User: The target is a DUF2383 domain-containing protein from Eubacteriales.

Target sequence: MQLSQKEKMLLEDLKSHEQMFAQKCSEFANQAQDPQLKQIFQNMAQHEQQHVRKIDQSLSQTSGTSGQSQGMTGQKDSMLCHDMLSTEKYLSGAYNTVIFEIQDTSLRQDLNSIQSEKQRQGEEIFRYMQSKGMYTVH

Starting nanobody, numbered sequentially along the chain: QLQLVESGGGLVQAGGSLRLSCTASGSTLNMGWFRQGPGKEREFVAYIFKFSGSTYYADSVKGRFTISRDNAKNTLYLQMNSLKSEDTAVYYCAAKLFRLALGGFVWGKGTRVTVSS

Structure prediction before any mutation:
Amino acid sequence: MQLSQKEKMLLEDLKSHEQMFAQKCSEFANQAQDPQLKQIFQNMAQHEQQHVRKIDQSLSQTSGTSGQSQGMTGQKDSMLCHDMLSTEKYLSGAYNTVIFEIQDTSLRQDLNSIQSEKQRQGEEIFRYMQSKGMYTVH
Amino acid sequence: QLQLVESGGGLVQAGGSLRLSCTASGSTLNMGWFRQGPGKEREFVAYIFKFSGSTYYADSVKGRFTISRDNAKNTLYLQMNSLKSEDTAVYYCAAKLFRLALGGFVWGKGTRVTVSS
Repeated sequence: MQLSQKEKMLLEDLKSHEQMFAQKCSEFANQAQDPQLKQIFQNMAQHEQQHVRKIDQSLSQTSGTSGQSQGMTGQKDSMLCHDMLSTEKYLSGAYNTVIFEIQDTSLRQDLNSIQSEKQRQGEEIFRYMQSKGMYTVH
Repeated sequence: QLQLVESGGGLVQAGGSLRLSCTASGSTLNMGWFRQGPGKEREFVAYIFKFSGSTYYADSVKGRFTISRDNAKNTLYLQMNSLKSEDTAVYYCAAKLFRLALGGFVWGKGTRVTVSS
């Protein structure tokens, strides 16, 4: 299936965001004080790199340049969790929007799978926060 | 909040060249140029992706315009060669930010390019 220029640019946009998110996950793993939270963020970083590779397969790209990001210091674990939840919400919405622009059903299904994984990651963070008294459900 | 400042616009004769610059006040993700000619809607000109470096151009400018960026200076460039009267427009710098709403851009104020015959 040949991708249109619009489809390629949307997928490149998603890829750029996923690369940035993978860096964020790694940086937050370093900043987190609780070992359990460090592991959650490390696992997320690995999954986000898998998302980048999946998008690359559709773009037929072989390599990307990793960007460097200045790390934030001194954040409390609860602030890291809230920031990560907000980011997962944003990315889940970005995938939903892009899916409506994709012609190929198989590619739509791949993007749906990534979006579903973001929901699961969000739940993992939410349950961690709930277990630590950081997040109140009403 | 991010600000984008364009420069390099002006009056140029057909066949001539101009180089536009856009400096960002902070980190950006992907960036591009759009333009709005007299009585027309704003249209896509060129785009460059931060990590891959991939570039995309409108058909009307392919082969004549080159987009590039200097990430160390937070600066985007548009080299415009073989200018035509239909290239007359206000040129806008656009940037995506991490977590900006999908389809949204931060816009510069624009720089005017006038191509005379």

All structures and binding effects discussed here are computed, not measured.

The first swap is R99G. Binder R99 forms a salt bridge with target D83, rests against T87 and Y90, and sits near the like-charged K24. What is the predicted verdict?

Reply: Neutral, so the starting design remains the current lead. G99 only grazes target Y90. Losing the salt bridge may be offset by relief of the repulsion from K24.

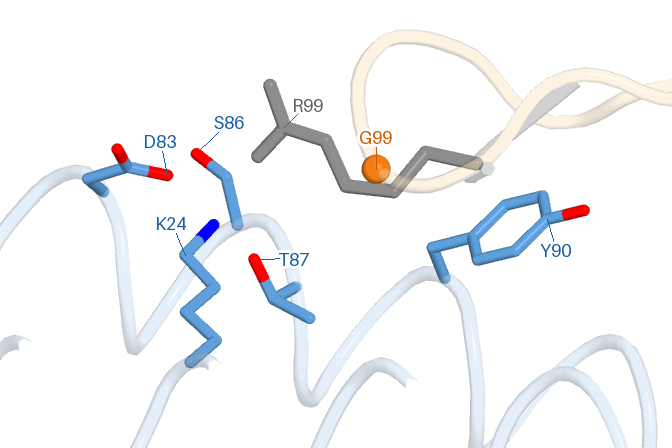
R99G with target K24, D83, T87 and Y90, showing the old side chain in gray, the new in orange and target residues in blue. In every panel, a dashed line is a polar contact in that particular model; the text goes by what most predictions agree on, which may be fewer bonds.

User: Binder S52 hydrogen-bonds to target E12. How would you characterise the outcome of S52Q?

Reply: Binding is predicted to be impaired. The variant has no reliable placement on the target, but glutamine may be too long to reproduce serine's close hydrogen bond.

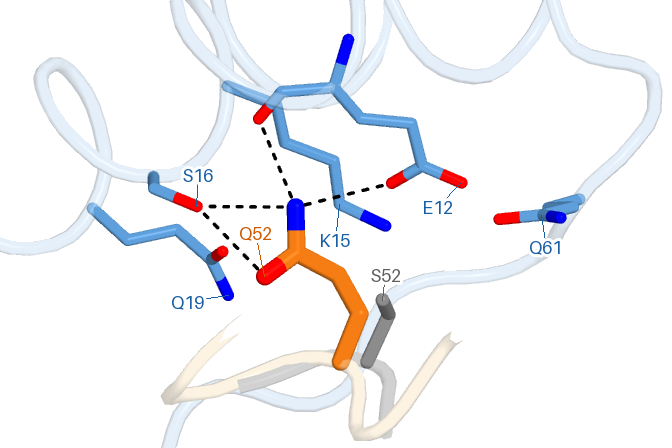
S52Q with target E12, K15, S16, Q19 and Q61.

User: Binder F51 lies against target S16, Q19, M20, S66 and G67. Binder S52 and S54 both hydrogen-bond to target E12, and S54 also to Q61. Might combining F51Q, S52Y and S54H be expected to weaken binding?

Reply: Yes, far poorer binding is expected. The bound arrangement is uncertain, and no swap can be singled out. Removing a hydrophobic ring while enlarging both serines plausibly spoils this loop's fit.

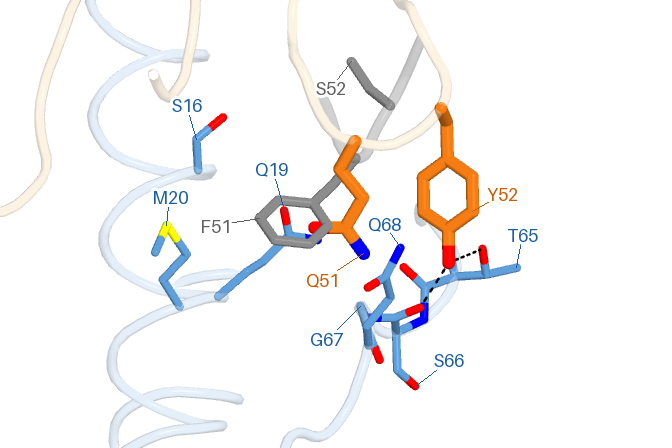
F51Q and S52Y with target S16, Q19, M20, S66 and G67.

User: Binder K50 makes no consistent contact with the target. Does K50R compromise predicted binding relative to the current lead?

Reply: No, it roughly matches it, and the swap is not kept. R50 just brushes target M20. Conserving the charge at a peripheral position probably changes little.

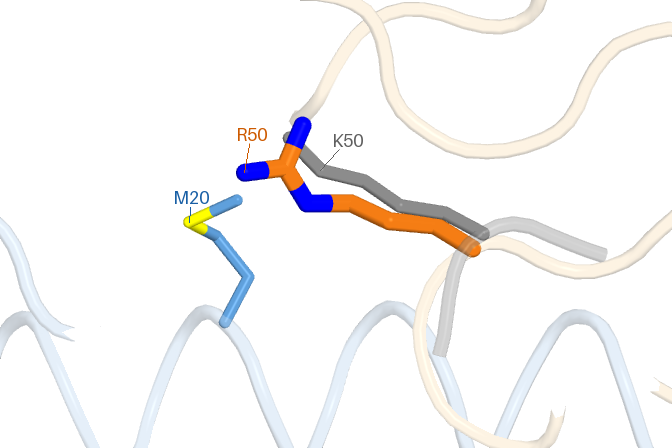
K50R with target M20.

User: Binder Y56 rests on target Q5, K8 and M9. Is Y56N predicted to gain affinity?

Reply: No, predicted affinity falls sharply. The new contacts cannot be assigned with confidence. Asparagine may be too short to reach the stretch of helix that tyrosine covers.

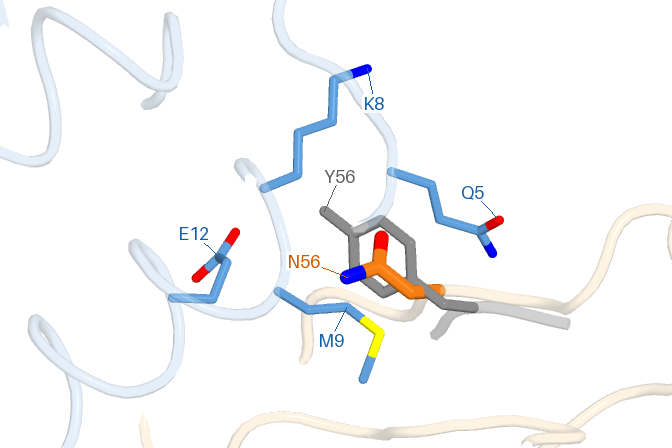
Y56N with target Q5, K8, M9 and E12.

User: What happens if we go with Y56L, replacing the same tyrosine over target Q5, K8 and M9?

Reply: Modelled binding gets much weaker, again without a dependable structure. Leucine lacks tyrosine's reach and polar tip, which suggests that hydrophobicity alone is not enough here.

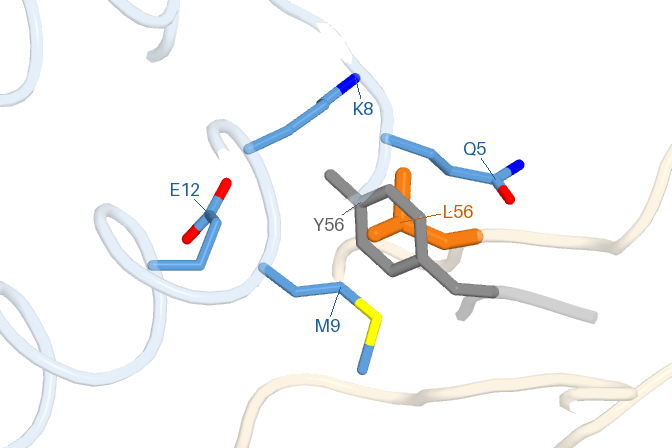
Y56L with target Q5, K8, M9 and E12.

User: Binder S54 hydrogen-bonds to target E12 and Q61. Verdict on S54E?

Reply: Detrimental, by prediction. Where the glutamate settles is unclear, but it would bring extra bulk and a negative charge beside target E12, and either could disturb serine's hydrogen-bonding site.

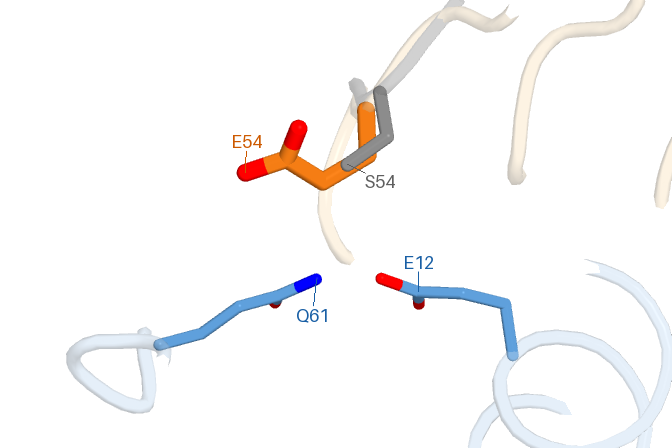
S54E with target E12 and Q61.

User: Binder N30 hydrogen-bonds to target D13 and S16, binder R99 pairs with target D83, and binder L102 touches target A94 and T97. Characterise the outcome of N30T, R99F and L102H together.

Reply: Predicted binding is severely impaired, and no trustworthy complex emerges. Threonine may miss asparagine's hydrogen bonds, and histidine may suit leucine's site poorly, but the swaps' effects cannot be separated.

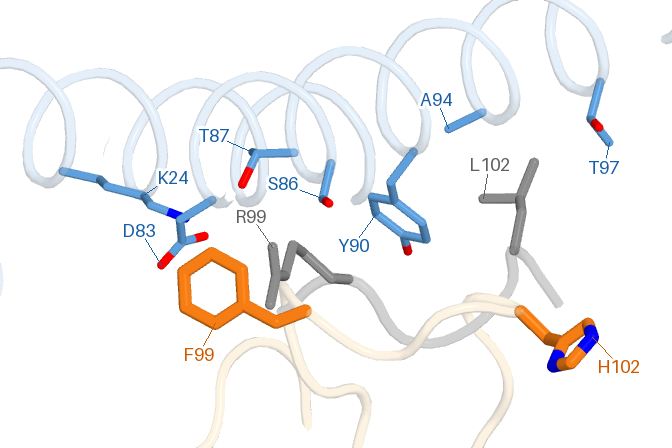
R99F and L102H with target K24, D83, Y90, A94 and T97.

User: Binder Y47 touches target M9, while binder K96 and R99 form salt bridges with target D13 and D83, respectively. Might a variant with Y47F, K96R and R99G be expected to bind more poorly?

Reply: No, it is expected to bind better, and it becomes the current lead with all three swaps. F47 still touches target M9, R96 keeps the bridge to D13, and G99 skims H17 and Y90. Binder L102 leaves target A94.

Phenylalanine may suit the nonpolar methionine, and arginine offers aspartate a broader hydrogen-bonding group. R99G was neutral alone, so the gain probably involves the other swaps or the combination.

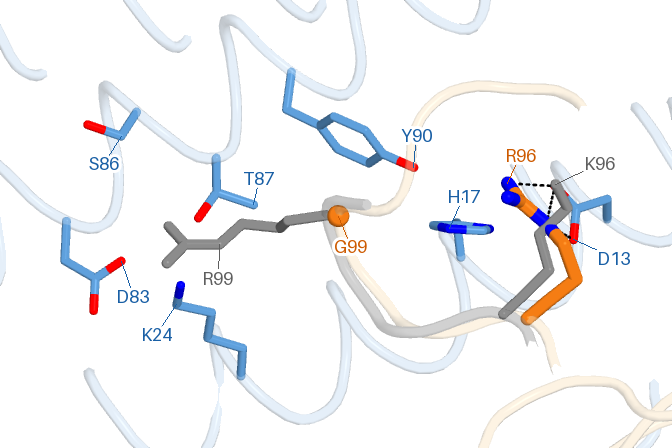
R99G and K96R with target D13, H17, K24, D83 and Y90.

User: Binder Y56 now covers target Q5, K8, M9 and E12, hydrogen-bonding to E12. Binder L100 has a backbone hydrogen bond to target Y90, and binder L102 touches target L10, T97 and V98. Do Y56E, L100M and L102M together compromise predicted binding?

Reply: No, the variant about matches the current lead, which stays. E56 hydrogen-bonds to target Q5 and touches M9, M100 keeps the backbone bond, and M102 meets target A94 and T97. Binder G99 gains a backbone bond to target H17, while binder F49 loses target D13.

Glutamate may have enough reach and polarity to stand in for tyrosine, though the accompanying swaps and different lead cloud any comparison with Y56N and Y56L.

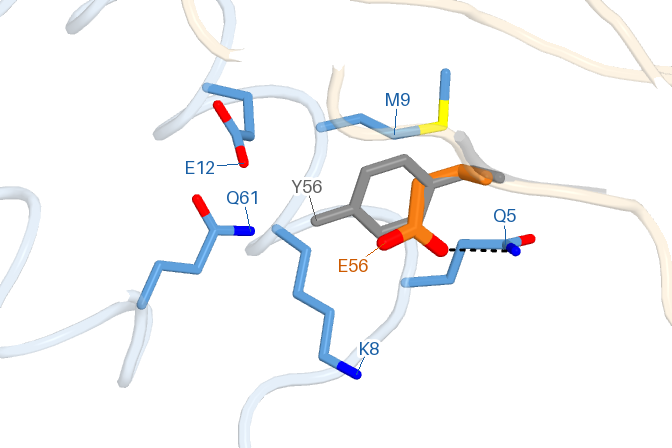
Y56E with target Q5, K8, M9, E12 and Q61.

User: Binder F49 presses against target M9, E12 and D13. What happens to binding with F49A?

Reply: It is predicted to improve, and this variant becomes the current lead. A49 touches only target E12, but other binder residues gain: N30 hydrogen-bonds to the backbone of target E12, R96 settles against target D13, and L97 makes a backbone hydrogen bond to target H17. Removing a bulky ring beside acidic residues probably lets the surrounding polar groups seat better.

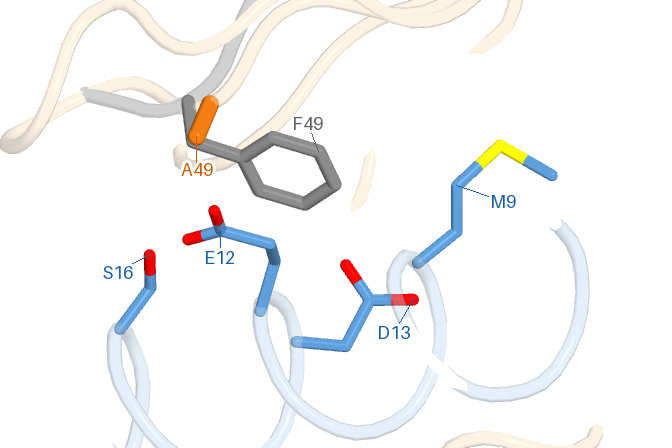
F49A with target M9, E12, D13 and S16.

User: Binder L29 sits against target H17 and M20. Verdict on L29F?

Reply: Strongly detrimental in the predictions. F29 keeps those partners and adds target S16, and binder F44 reaches target Q5. However, the binder loses the hydrogen bonds from S52 to target E12 and from L97 to target H17, along with Y56's contact with target M9. The larger ring may shift the whole binder out of register.

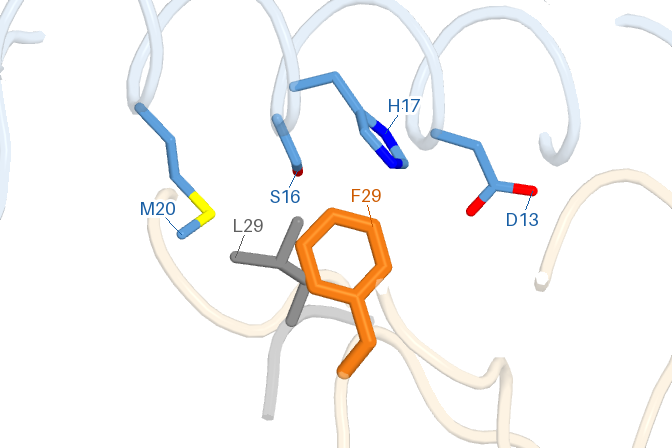
L29F with target D13, S16, H17 and M20.

User: Binder L29 touches target H17 and M20, binder S54 bonds to target E12 and Q61, and binder L97 has its backbone bond to target H17. Characterise the outcome of L29I, S54T and L97I together.

Reply: Computed binding is greatly impaired. I29 keeps its partners, but T54 merely rests on target Q61 and I97 hardly reaches H17. Binder Y56 gains a bond to target Q61, while binder S52, Y56 and F98 lose target E12, M9 and F21, respectively. Each swap adds a branch next to the backbone, and together they may distort closely fitted loops.

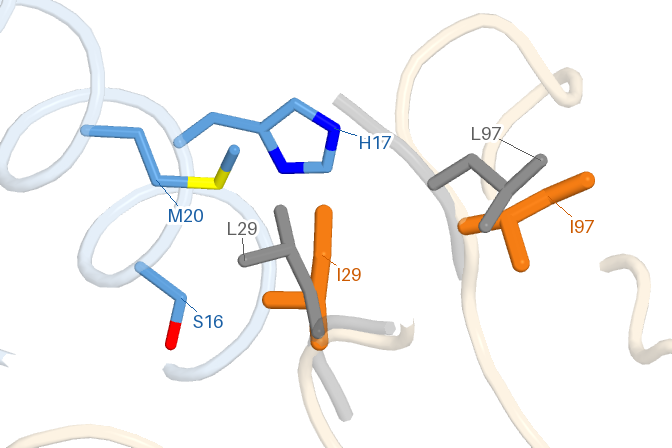
L29I and L97I with target S16, H17 and M20.

User: Binder L29 and F98 share target H17 and M20, with F98 also covering F21, T87 and Y90. Binder N30 hydrogen-bonds to target D13, S16 and the E12 backbone. Might L29H, N30H and F98E together be expected to weaken binding?

Reply: Yes, much poorer binding is expected. H29 only grazes target S16, H30 keeps the E12 and S16 bonds but merely touches D13, and E98 finds no lasting partner. Binder S52 and S54 lose target E12, and binder F51 loses target Q19, despite new contacts with target Q5 and Q61. Placing a charge on a largely hydrophobic patch is a plausible cause, though it is not isolated here.

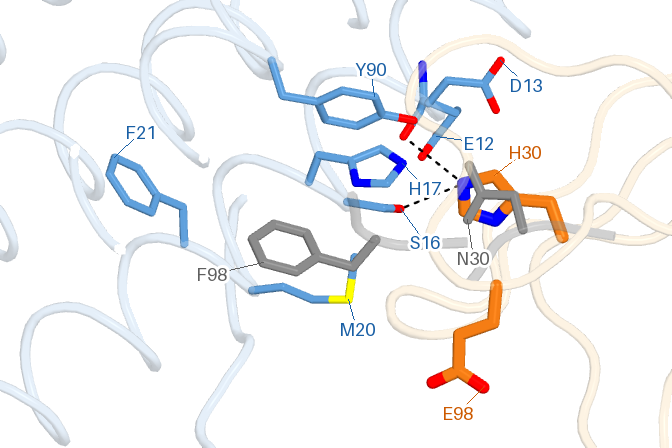
N30H and F98E with target E12, D13, S16, H17, M20, F21 and Y90.

User: Does F98I alone, replacing that ring against target H17, M20, F21, T87 and Y90, compromise predicted binding?

Reply: Yes, severely. I98 retains only target M20. Binder L29 loses that same methionine, and binder S52 and S54 lose their bonds to target E12, although contacts with target Q5 and Q61 again appear. The patch seems to need a broad aromatic ring, which may also hold distant loops in position.

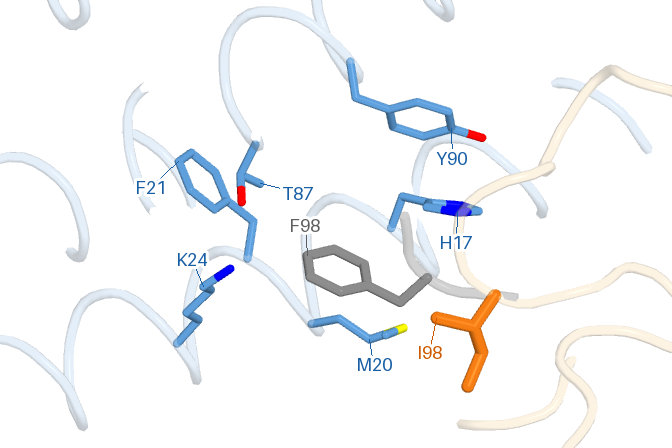
F98I with target H17, M20, F21, T87 and Y90.

User: Binder F47 touches target M9, binder Y56 covers target Q5, K8, M9 and E12, and binder F98 fills the patch around target F21. Is combining F47L, Y56T and F98S predicted to gain affinity?

Reply: No, predicted affinity drops steeply, leaving no credible bound arrangement. Replacing all these rings probably removes too much packing surface, but each swap's share is unknown.

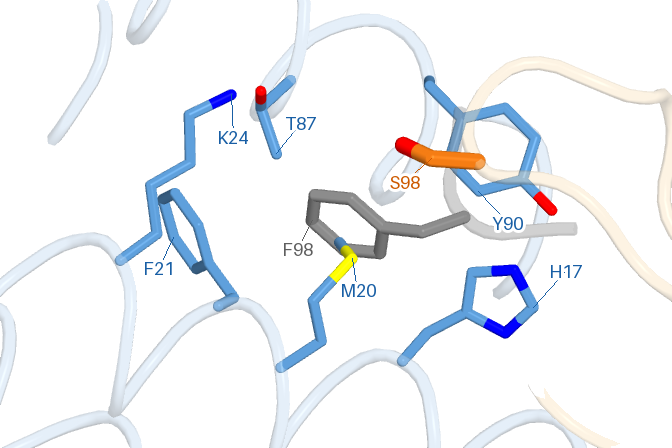
F98S with target H17, M20, F21, T87 and Y90.

User: Binder A49 touches target E12. What happens if we go with A49L?

Reply: Modelled binding gets far weaker, and there are no reliable contacts to explain it. Leucine may crowd the fit that alanine allows. Size cannot be the whole story, since earlier leads accommodate phenylalanine; a flat ring may fit where a branched side chain does not.

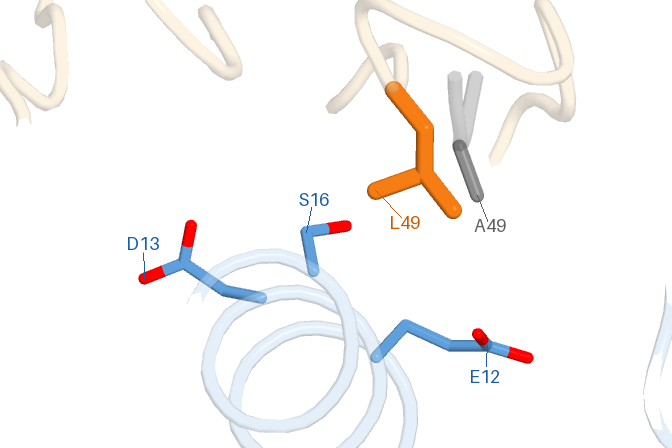
A49L with target E12, D13 and S16.

User: Binder N30 hydrogen-bonds to target E12, D13 and S16, binder S54 bonds to target E12 and Q61, and binder L102 now touches target D13, H17 and A94. Verdict on N30S, S54R and L102V together?

Reply: Strongly detrimental, by prediction. S30 scarcely reaches target S16. R54 forms a salt bridge with target E12 and still bonds to Q61, V102 keeps leucine's partners, and binder G103 gains a backbone bond to target D13. Yet binder S52, Y56 and L97 lose their links to target E12, M9 and H17, respectively. A new salt bridge apparently cannot repay the disruption of the wider network.

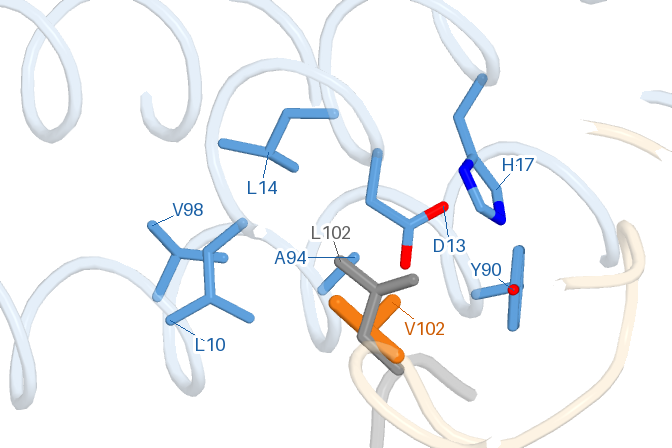
L102V with target L10, D13, H17, Y90 and A94.

User: Which design is best overall, and what does this target want from a binder?

Reply: The best carries Y47F, F49A, K96R and R99G. It is predicted to bind far better than the start, with moderate confidence in its modelled interface.

Final sequence: QLQLVESGGGLVQAGGSLRLSCTASGSTLNMGWFRQGPGKEREFVAFIAKFSGSTYYADSVKGRFTISRDNAKNTLYLQMNSLKSEDTAVYYCAARLFGLALGGFVWGKGTRVTVSS

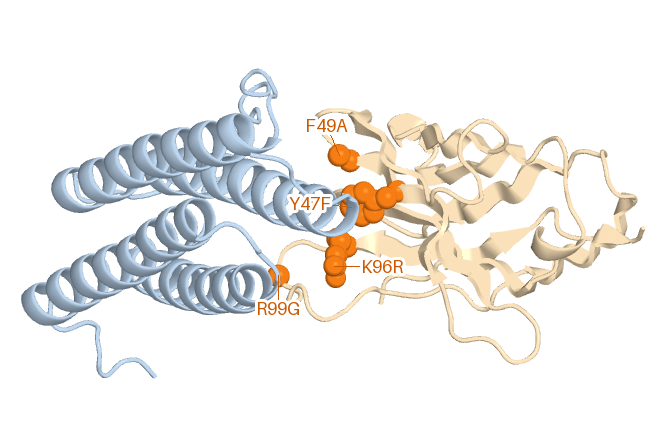
The final complex, with the target pale blue, the binder pale orange and the side chains that differ from the start as orange spheres.

The predictions favor hydrophobic packing on both sides of a closely fitted polar centre. On one side, the binder wants aromatic F98 against target H17, M20, F21, T87 and Y90, supported by binder L29 and F51 around target M20. On the other, binder F44, F47 and Y56 cover target M9. Position 56 seems to need reach and a polar tip: glutamate is tolerated in one combination, whereas asparagine and leucine fare badly.

In the centre, the predictions favor compact hydrogen-bonding residues at binder N30, S52 and S54, facing target E12, D13, S16 and Q61. They also favor a positive side chain at binder 96 for target D13, and alanine at binder 49 to leave room. The arginine at binder 99 appears dispensable.

They argue against removing the ring at binder 98, placing phenylalanine at 29 or leucine at 49, and enlarging the serines at 52 and 54. An added local contact seems to be worth little when it costs hydrogen bonds elsewhere in the interface.